The methylated-DNA--[protein]-cysteine S-methyltransferase of Methanobacteriaceae presents a binder with mixed chemistry. At the site considered here, methionine, leucine and phenylalanine side chains lie among lysines, arginines and exposed backbone, so a partner has to cover greasy surface while accommodating charges and hydrogen-bonding groups.

Target sequence: MLQGHLRIGMMNLTPKKTPIGTIHILWQMKEKPIIFKVLLPGSLDNRLKMIKRAKLPSKSVKMENLALNLCSKFQRKVLSEVYKIPAGFVSTYGRIAGKLSTSPRSVARALATNPFPIIIPCHRIVRSDGSLGGYQAGKAMKKRLLESEGIKFNQNIIDKNRII

Starting minibinder, 72 residues: SDEDKEAELEALAIVFLELIEDVKRSSGEGDEDADDAEEKVVEEFREFARENGLGDYAEEPVEELEAAAERN

Folding the sequences together gives this model.
Amino acid sequence: MLQGHLRIGMMNLTPKKTPIGTIHILWQMKEKPIIFKVLLPGSLDNRLKMIKRAKLPSKSVKMENLALNLCSKFQRKVLSEVYKIPAGFVSTYGRIAGKLSTSPRSVARALATNPFPIIIPCHRIVRSDGSLGGYQAGKAMKKRLLESEGIKFNQNIIDKNRII
Amino acid sequence: SDEDKEAELEALAIVFLELIEDVKRSSGEGDEDADDAEEKVVEEFREFARENGLGDYAEEPVEELEAAAERN
């Protein structure tokens, strides 16, 4: 009997409470947990609800556990830069674009389709004037996430000293 | 059971279709880097099915994923 084979399951789904509601992390155990997608609140398709629920250790919810090989090389570069932005701060599409020698529009496109929201904090990228920009789950959820991280808004504009 | 595994594989194909569509939306038209990533998504699904002994059930979902990867 192949003991190691019996430990390798198909996909697993892990619900996690966040300030914007319950997200679901879709992952597979290989040598370590590999996360394929994070589903924002309200995006869990009924057909995915049959996937086995399993516990995912919190130490396994980080960059090295993401299936980044399924993203384009360019998207990986964008996501890697965004991962560095700590809670309580934001950066801009233009600043990320400058670091990668690309356009802000290309950065925005890559972030709009980020498979790993929350883990890779695409909500922390805003416009250069401190206004929000878009978000996969809408601007209201983006604002709520930023507020939960300590960002304050004055007339929907983020304080310049929080932009890094 | 085999019915449960088939249903799970079908549900997984939905996720992988979304991954392919996301790659397309993250890139401009004719982007070879995006085309490579789409092909990797299909191959990952194929490997997943094979690793779990579900290769026989994967033919139809793989055809759907391949069709999605070939669309502009």

All structures and binding outcomes described here are computed predictions, with no assay behind them.

At the start, the binder's first helix lies along target M10, M11, L26, F36 and R47, while its second runs past target L70 to F74. Each design is made from the baseline, meaning the best sequence so far, and compared with it.

## Design 1: S26G and G28D

Relative to the starting baseline, S26G and G28D make the predicted interaction stronger. Binder S26, at the end of the first helix, only grazes the target, as does the glycine replacing it. In the adjoining loop, G28D turns a faint contact with target R109 into a salt bridge. Charge pairing is a plausible cause, though the substitutions are not tested separately. Both are carried forward.

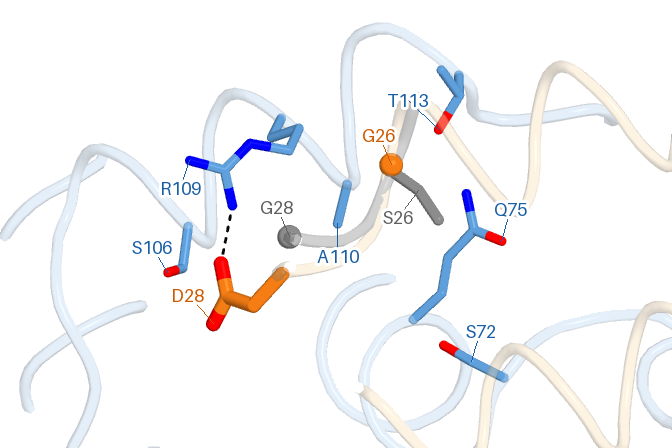
S26G and G28D near target R109, A110 and T113, with old side chains in gray, new ones in orange and target residues in blue. Here and below, any dashes link polar atoms that lie close in one sampled model; the text counts only contacts that most of the models share.

## Design 2: L12I

Carrying L12I, the binder is predicted to interact more strongly than the baseline does. This first-helix position keeps its contacts with target M11 and I51 and gives up target L26. Isoleucine branches closer to the backbone and may fit this hydrophobic patch better, although the contacts alone do not explain the gain. L12I joins the baseline.

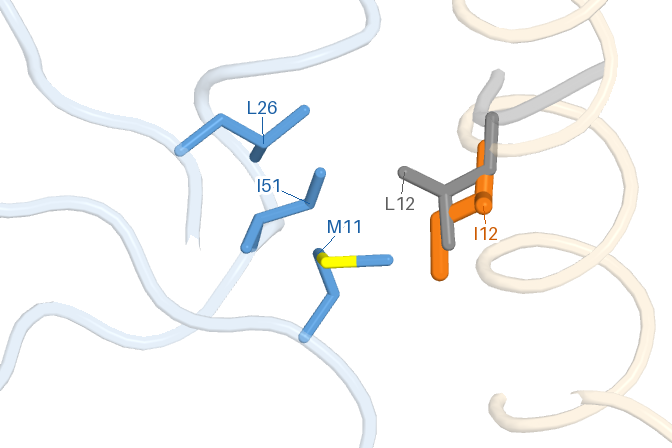
L12I beside target M11, L26 and I51.

## Design 3: F16W

If F16W were made, predicted binding would be severely compromised. Phenylalanine on the first helix rests against target F36, whereas tryptophan meets target M11. Binder D22 gains a backbone hydrogen bond to target T113, but binder A7 loses target M50, and binder E8 and L54 lose target M10. The larger ring seems to shift the whole binder.

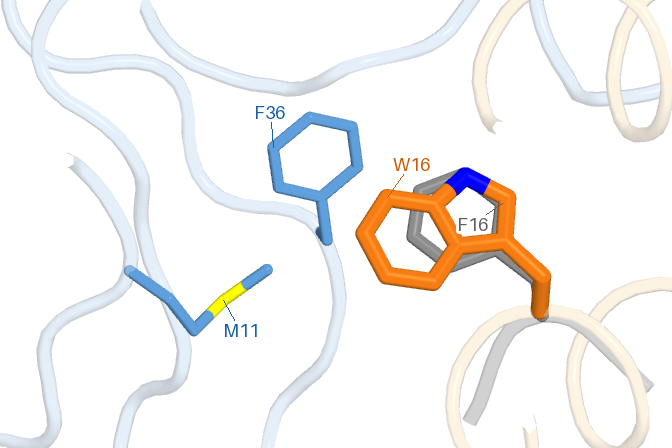
F16W with target M11 and F36.

## Design 4: R25K and A37T

Compared with the baseline, R25K and A37T weaken the modelled interaction. First-helix position 25 stays on the fringe of target R109 and T113. On the second helix, alanine touches target C71, while threonine also reaches target L70 and S72. Binder L19 gains contact with target P115, and binder D33 loses its hydrogen bond to the backbone of target F74. A hydroxyl may be poorly accommodated at position 37.

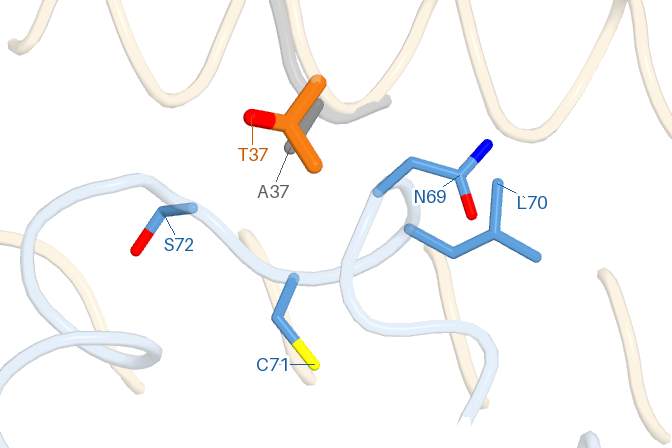
A37T against target L70, C71 and S72.

## Design 5: V15M and A34L

With V15M and A34L, the binder forms a far weaker predicted interaction than the baseline. On the first helix, methionine retains valine's partners, target L26 and L48, and extends to target K37. Second-helix position 34 loses its light touch on target S72. Binder D28 gains a hydrogen bond to target S106 as binder D33 loses its bond to target F74. Extra bulk at either position could unsettle the fit.

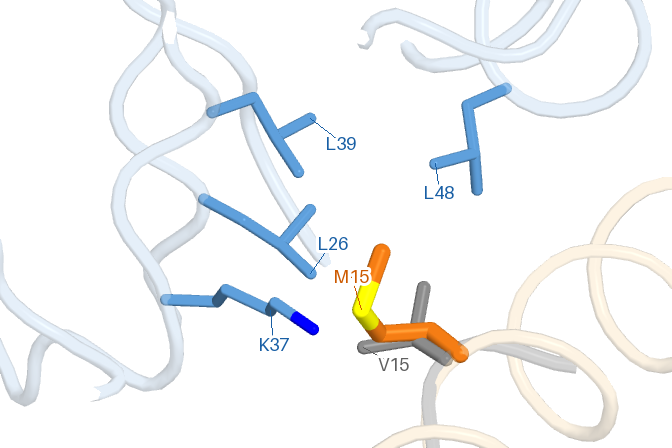
V15M among target L26, K37, L39 and L48.

## Design 6: A37L and K40I

Making A37L and K40I is expected to compromise binding badly. On the second helix, isoleucine removes a positive charge near target R76, and leucine spreads from target C71 onto L70 and S72. However, binder D28 loses its salt bridge, and binder D33 loses its packing against target K73 and its bond to target F74. Leucine may be wedging this region away.

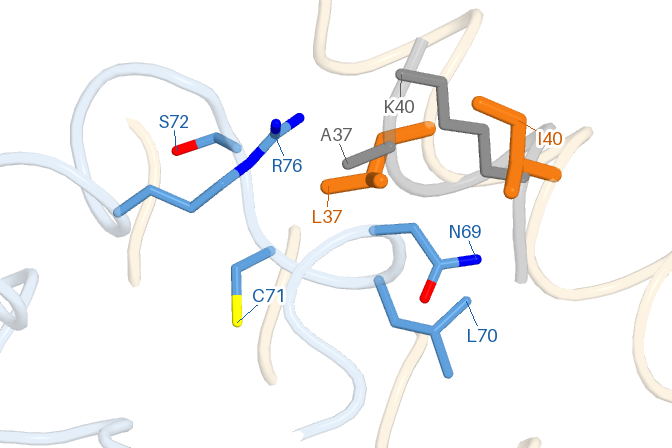
A37L and K40I near target L70, C71, S72 and R76.

## Design 7: F16L and A37L

Relative to the baseline, F16L and A37L make the computed interaction much weaker. They remove the aromatic ring facing target F36 and enlarge the small side chain facing target C71. The binder cannot be placed reliably, so there are no new contacts to interpret.

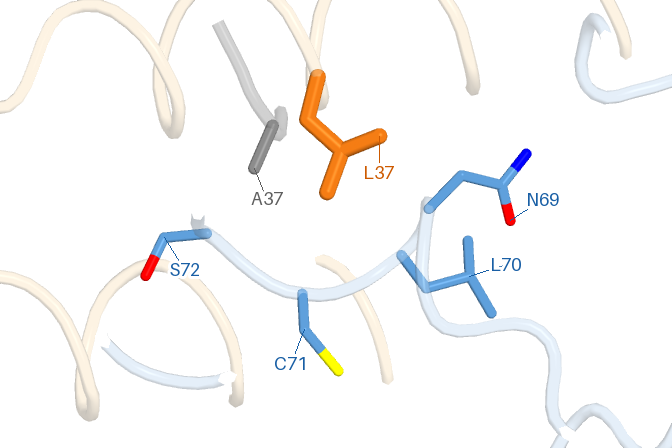
A37L with target N69, L70, C71 and S72.

## Design 8: L19V and A34N

Carrying L19V and A34N, the binder is predicted to bind far more weakly than the baseline. Binder L19, on the first helix, skims target F36, K37, L70 and P115, but the shorter valine brushes only L70. Asparagine finds no lasting partner, and neighboring binder D33 loses target S72 and its backbone bonds to target K73 and F74. Either lost reach or disturbance around D33 could be responsible.

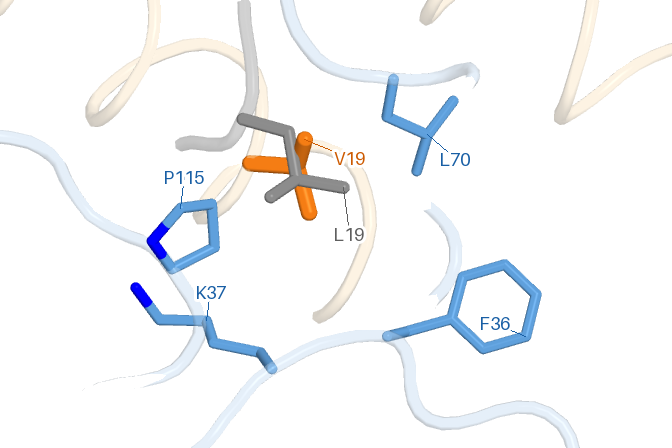
L19V near target F36, K37, L70 and P115.

## Design 9: K5R and E51R

If K5R and E51R were made, binding would be expected to suffer. Position 5, early in the first helix, loses a marginal contact with target M10. On the second helix, glutamate's hydrogen bond to target Q28 gives way to an arginine close to target K30, which suggests charge repulsion.

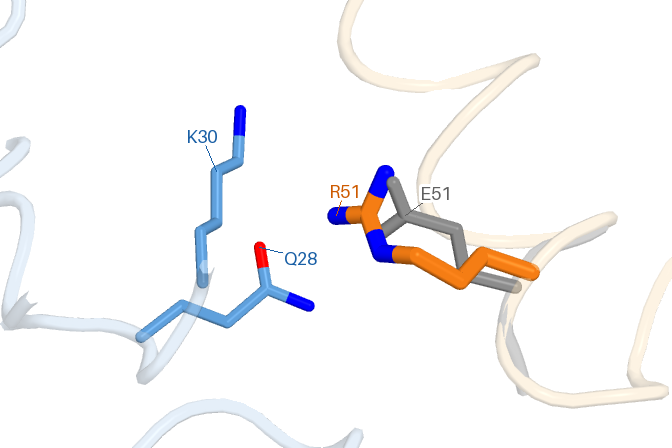
E51R beside target Q28 and K30.

## Design 10: E8D and L54Y

Against the baseline, E8D and L54Y greatly weaken the predicted interaction. First-helix position 8 trades target M10 and I51 for I8. Third-helix position 54 also leaves target M10, with tyrosine lying against target R7 and hydrogen bonding to its backbone. Binder A7 and E51 lose target M50 and Q28, respectively. The new contacts appear to be poor compensation for leaving the methionines.

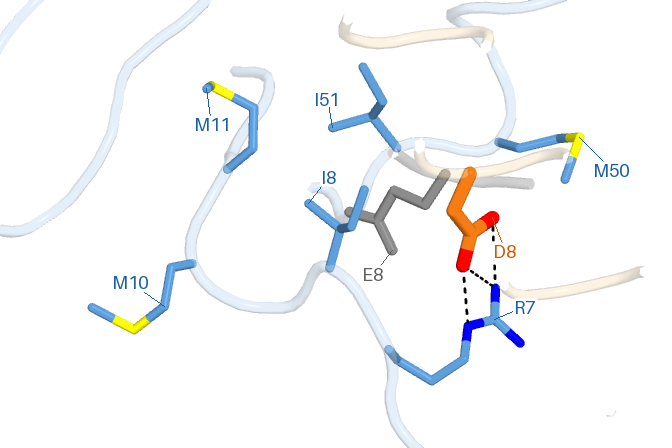
E8D among target R7, I8, M10 and I51.

## Design 11: F16Y and E51V

With F16Y and E51V, the modelled interaction is weaker than the baseline's. Tyrosine keeps the ring contact with target F36, while valine exchanges the hydrogen bond to target Q28 for contact with target I8. A hydroxyl in hydrophobic surroundings may be costly, but valine could also contribute.

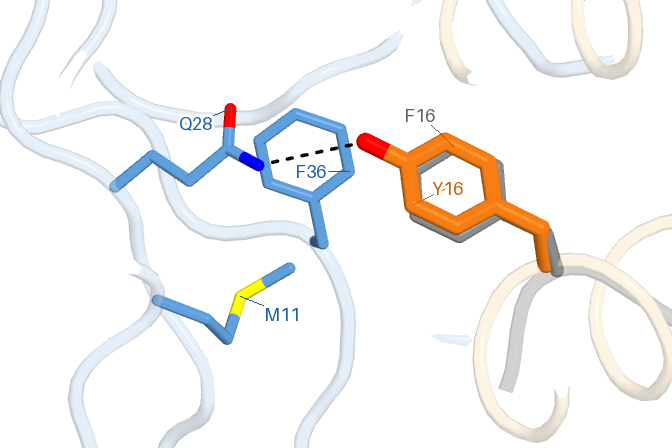
F16Y with target M11, Q28 and F36.

## Design 12: E8D and F16W

Introducing E8D and F16W is predicted to impair binding severely. Aspartate leaves target M10 and I51 for a salt bridge with target R7. Tryptophan touches target M11 and L70 as well as F36, and binder E51 loses its bond to target Q28. F16W already fares very poorly alone, and the new charge pair does not rescue it.

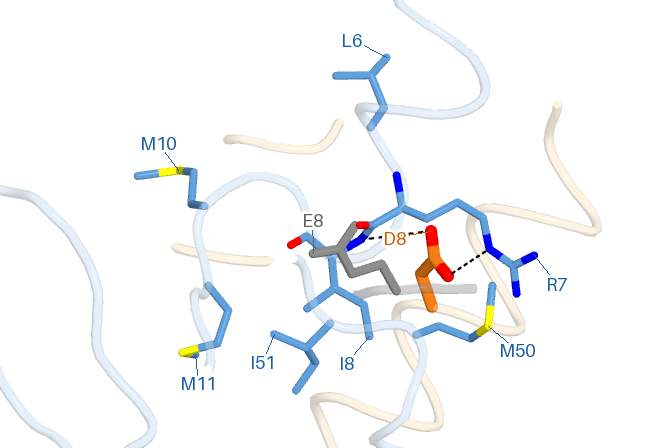
E8D near target R7, M10, M11 and I51.

## Design 13: A11Q and K40M

Relative to the baseline, A11Q and K40M make the predicted interaction far weaker. Alanine on the first helix touches target R47, while glutamine adds target L48 and M50 and hydrogen bonds to the backbone there. Methionine removes the charge near target R76 but only grazes target N69 and L70. These seemingly favorable contacts do not explain the drop.

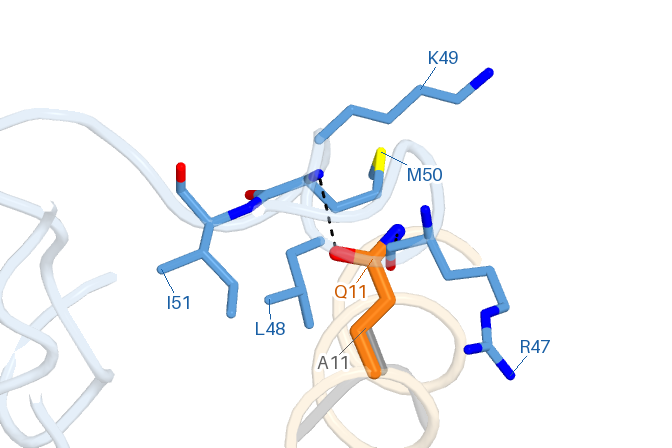
A11Q against target R47, L48 and M50.

## Design 14: A37V

Carrying A37V, the binder roughly matches the baseline in predicted binding, and the substitution is not kept. Valine adds target L70 to alanine's contact with target C71. Binder D28 gains a hydrogen bond to target S106, and binder K40 moves away from target R76. Binder D33 again loses its bond to target F74, so that loss alone probably does not explain the earlier setbacks.

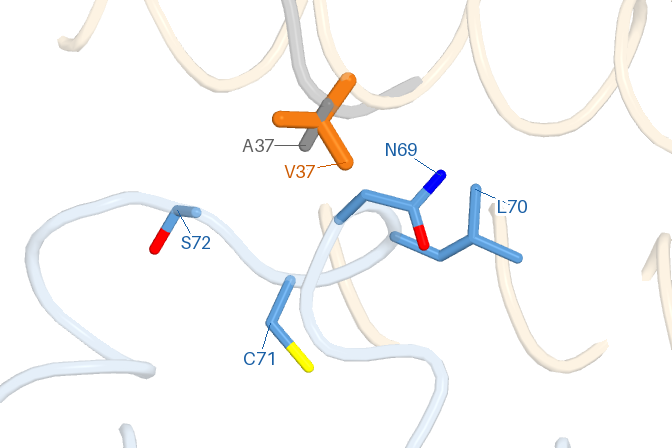
A37V beside target L70 and C71.

## Design 15: R25K and E51A

If R25K and E51A were made, predicted binding would be essentially untouched. Lysine, like arginine, only skims target R109 and T113. Alanine gives up the hydrogen bond to target Q28, suggesting that this bond is dispensable. The apparent tolerance of R25K also makes A37T the likelier liability in design 4. The baseline stands.

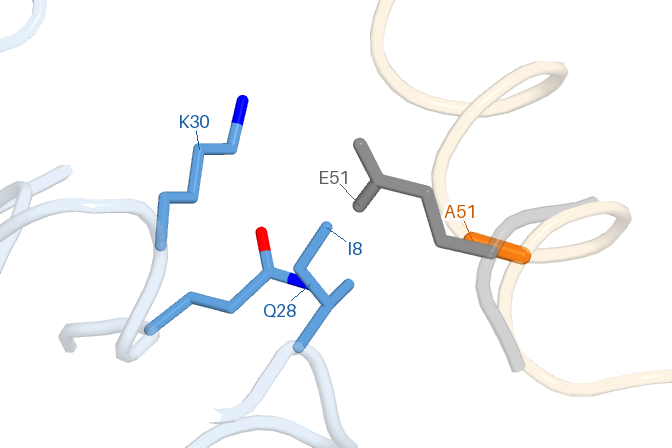
E51A near target I8, Q28 and K30.

## Design 16: A11L

Compared with the baseline, A11L weakens the computed interaction. Leucine keeps target R47 and reaches target M50, but binder A7 loses its own contact with that methionine. Together with the glutamine design, this suggests that position 11 has little spare room.

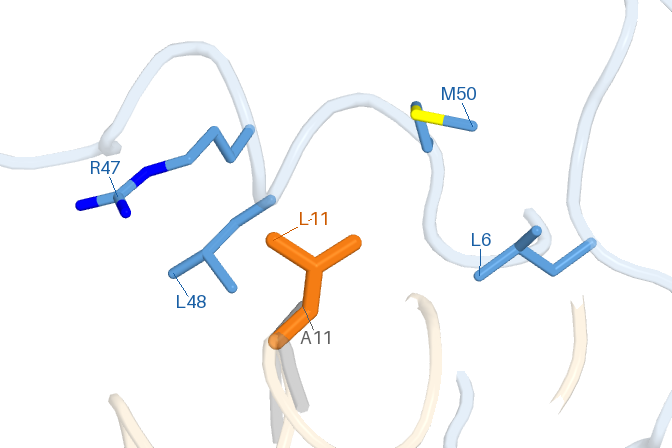
A11L with target R47, L48 and M50.

## Design 17: A7K and K40Y

With A7K and K40Y, the predicted interaction is much weaker than the baseline's. Lysine on the first helix retains alanine's contact with target M50, while tyrosine removes the charge near target R76 and lightly touches target N69 and L70. The contacts offer no clear cause. As in designs 6 and 13, relieving an apparent repulsion is not enough to improve the design.

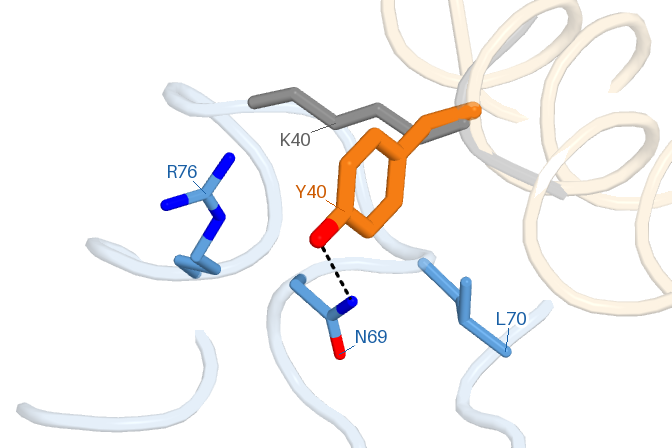
K40Y near target N69, L70 and R76.

## Design 18: L19M and V41I

Making L19M and V41I is expected to improve binding. Where leucine only skims the surface, the flexible methionine settles against target L70. Isoleucine, slightly larger than valine, maintains the second helix's contact with that same residue. The pair may enclose it more snugly, though neither can be credited alone. Both enter the baseline.

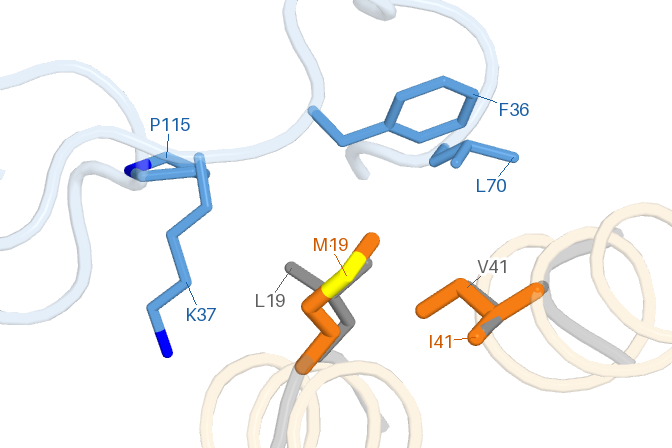
L19M and V41I with target F36, K37, L70 and P115.

## Design 19: I14D

Relative to the new baseline, I14D makes the predicted interaction neither stronger nor weaker. Aspartate keeps this first-helix position against target R47 and adds a salt bridge to it. The cost of stripping water from the charges may cancel their attraction. The substitution is not kept.

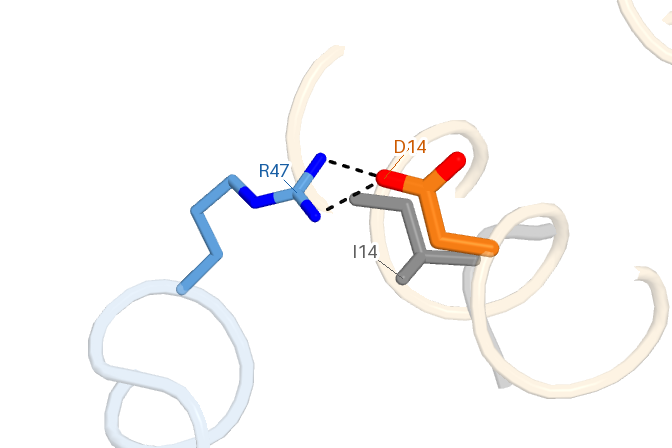
I14D beside target R47.

## What the predictions favor

The best design overall is design 18, which carries L12I, L19M, S26G, G28D and V41I and is predicted to bind far better than the start.

Final sequence: SDEDKEAELEAIAIVFLEMIEDVKRGSDEGDEDADDAEEKIVEEFREFARENGLGDYAEEPVEELEAAAERN

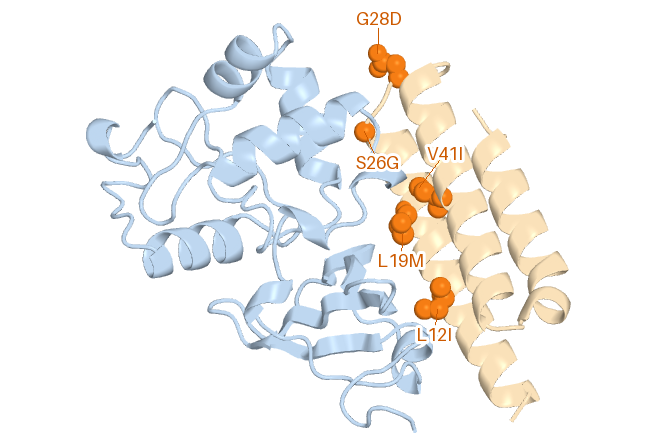
The final complex, with the target in pale blue, the binder in pale orange and the side chains that differ from the start as orange spheres.

The predictions favor a closely fitted hydrophobic center. Binder I12 meets target M11 and I51, binder V15 meets target L26 and L48, and binder F16 meets target M11 and F36. Binder M19 and I41 share target L70, while binder E8, F48 and L54 cover target M10. Small side chains suit positions 11 and 37, although 37 tolerates valine.

Around this center, the favored design places acidic residues near basic ones: binder D28 at target R109, binder E18 and D22 at target K37, and binder E44 and E51 at target K30. Binder D33 hydrogen bonds to the backbone of target K73 and F74. Not every polar contact matters, since positions 14 and 51 appear to accept either an acidic or a suitable nonpolar residue.

The predictions argue most directly against tryptophan at binder position 16 and leucine at 11. Paired substitutions also counsel caution about leucine or threonine at 37, larger residues at 15 or 34, shorter ones at 8 or 19, arginine at 51, and replacing binder K40. At this site, modest changes in hydrophobic shape tend to fare better than large side chains that simply reach more of the target.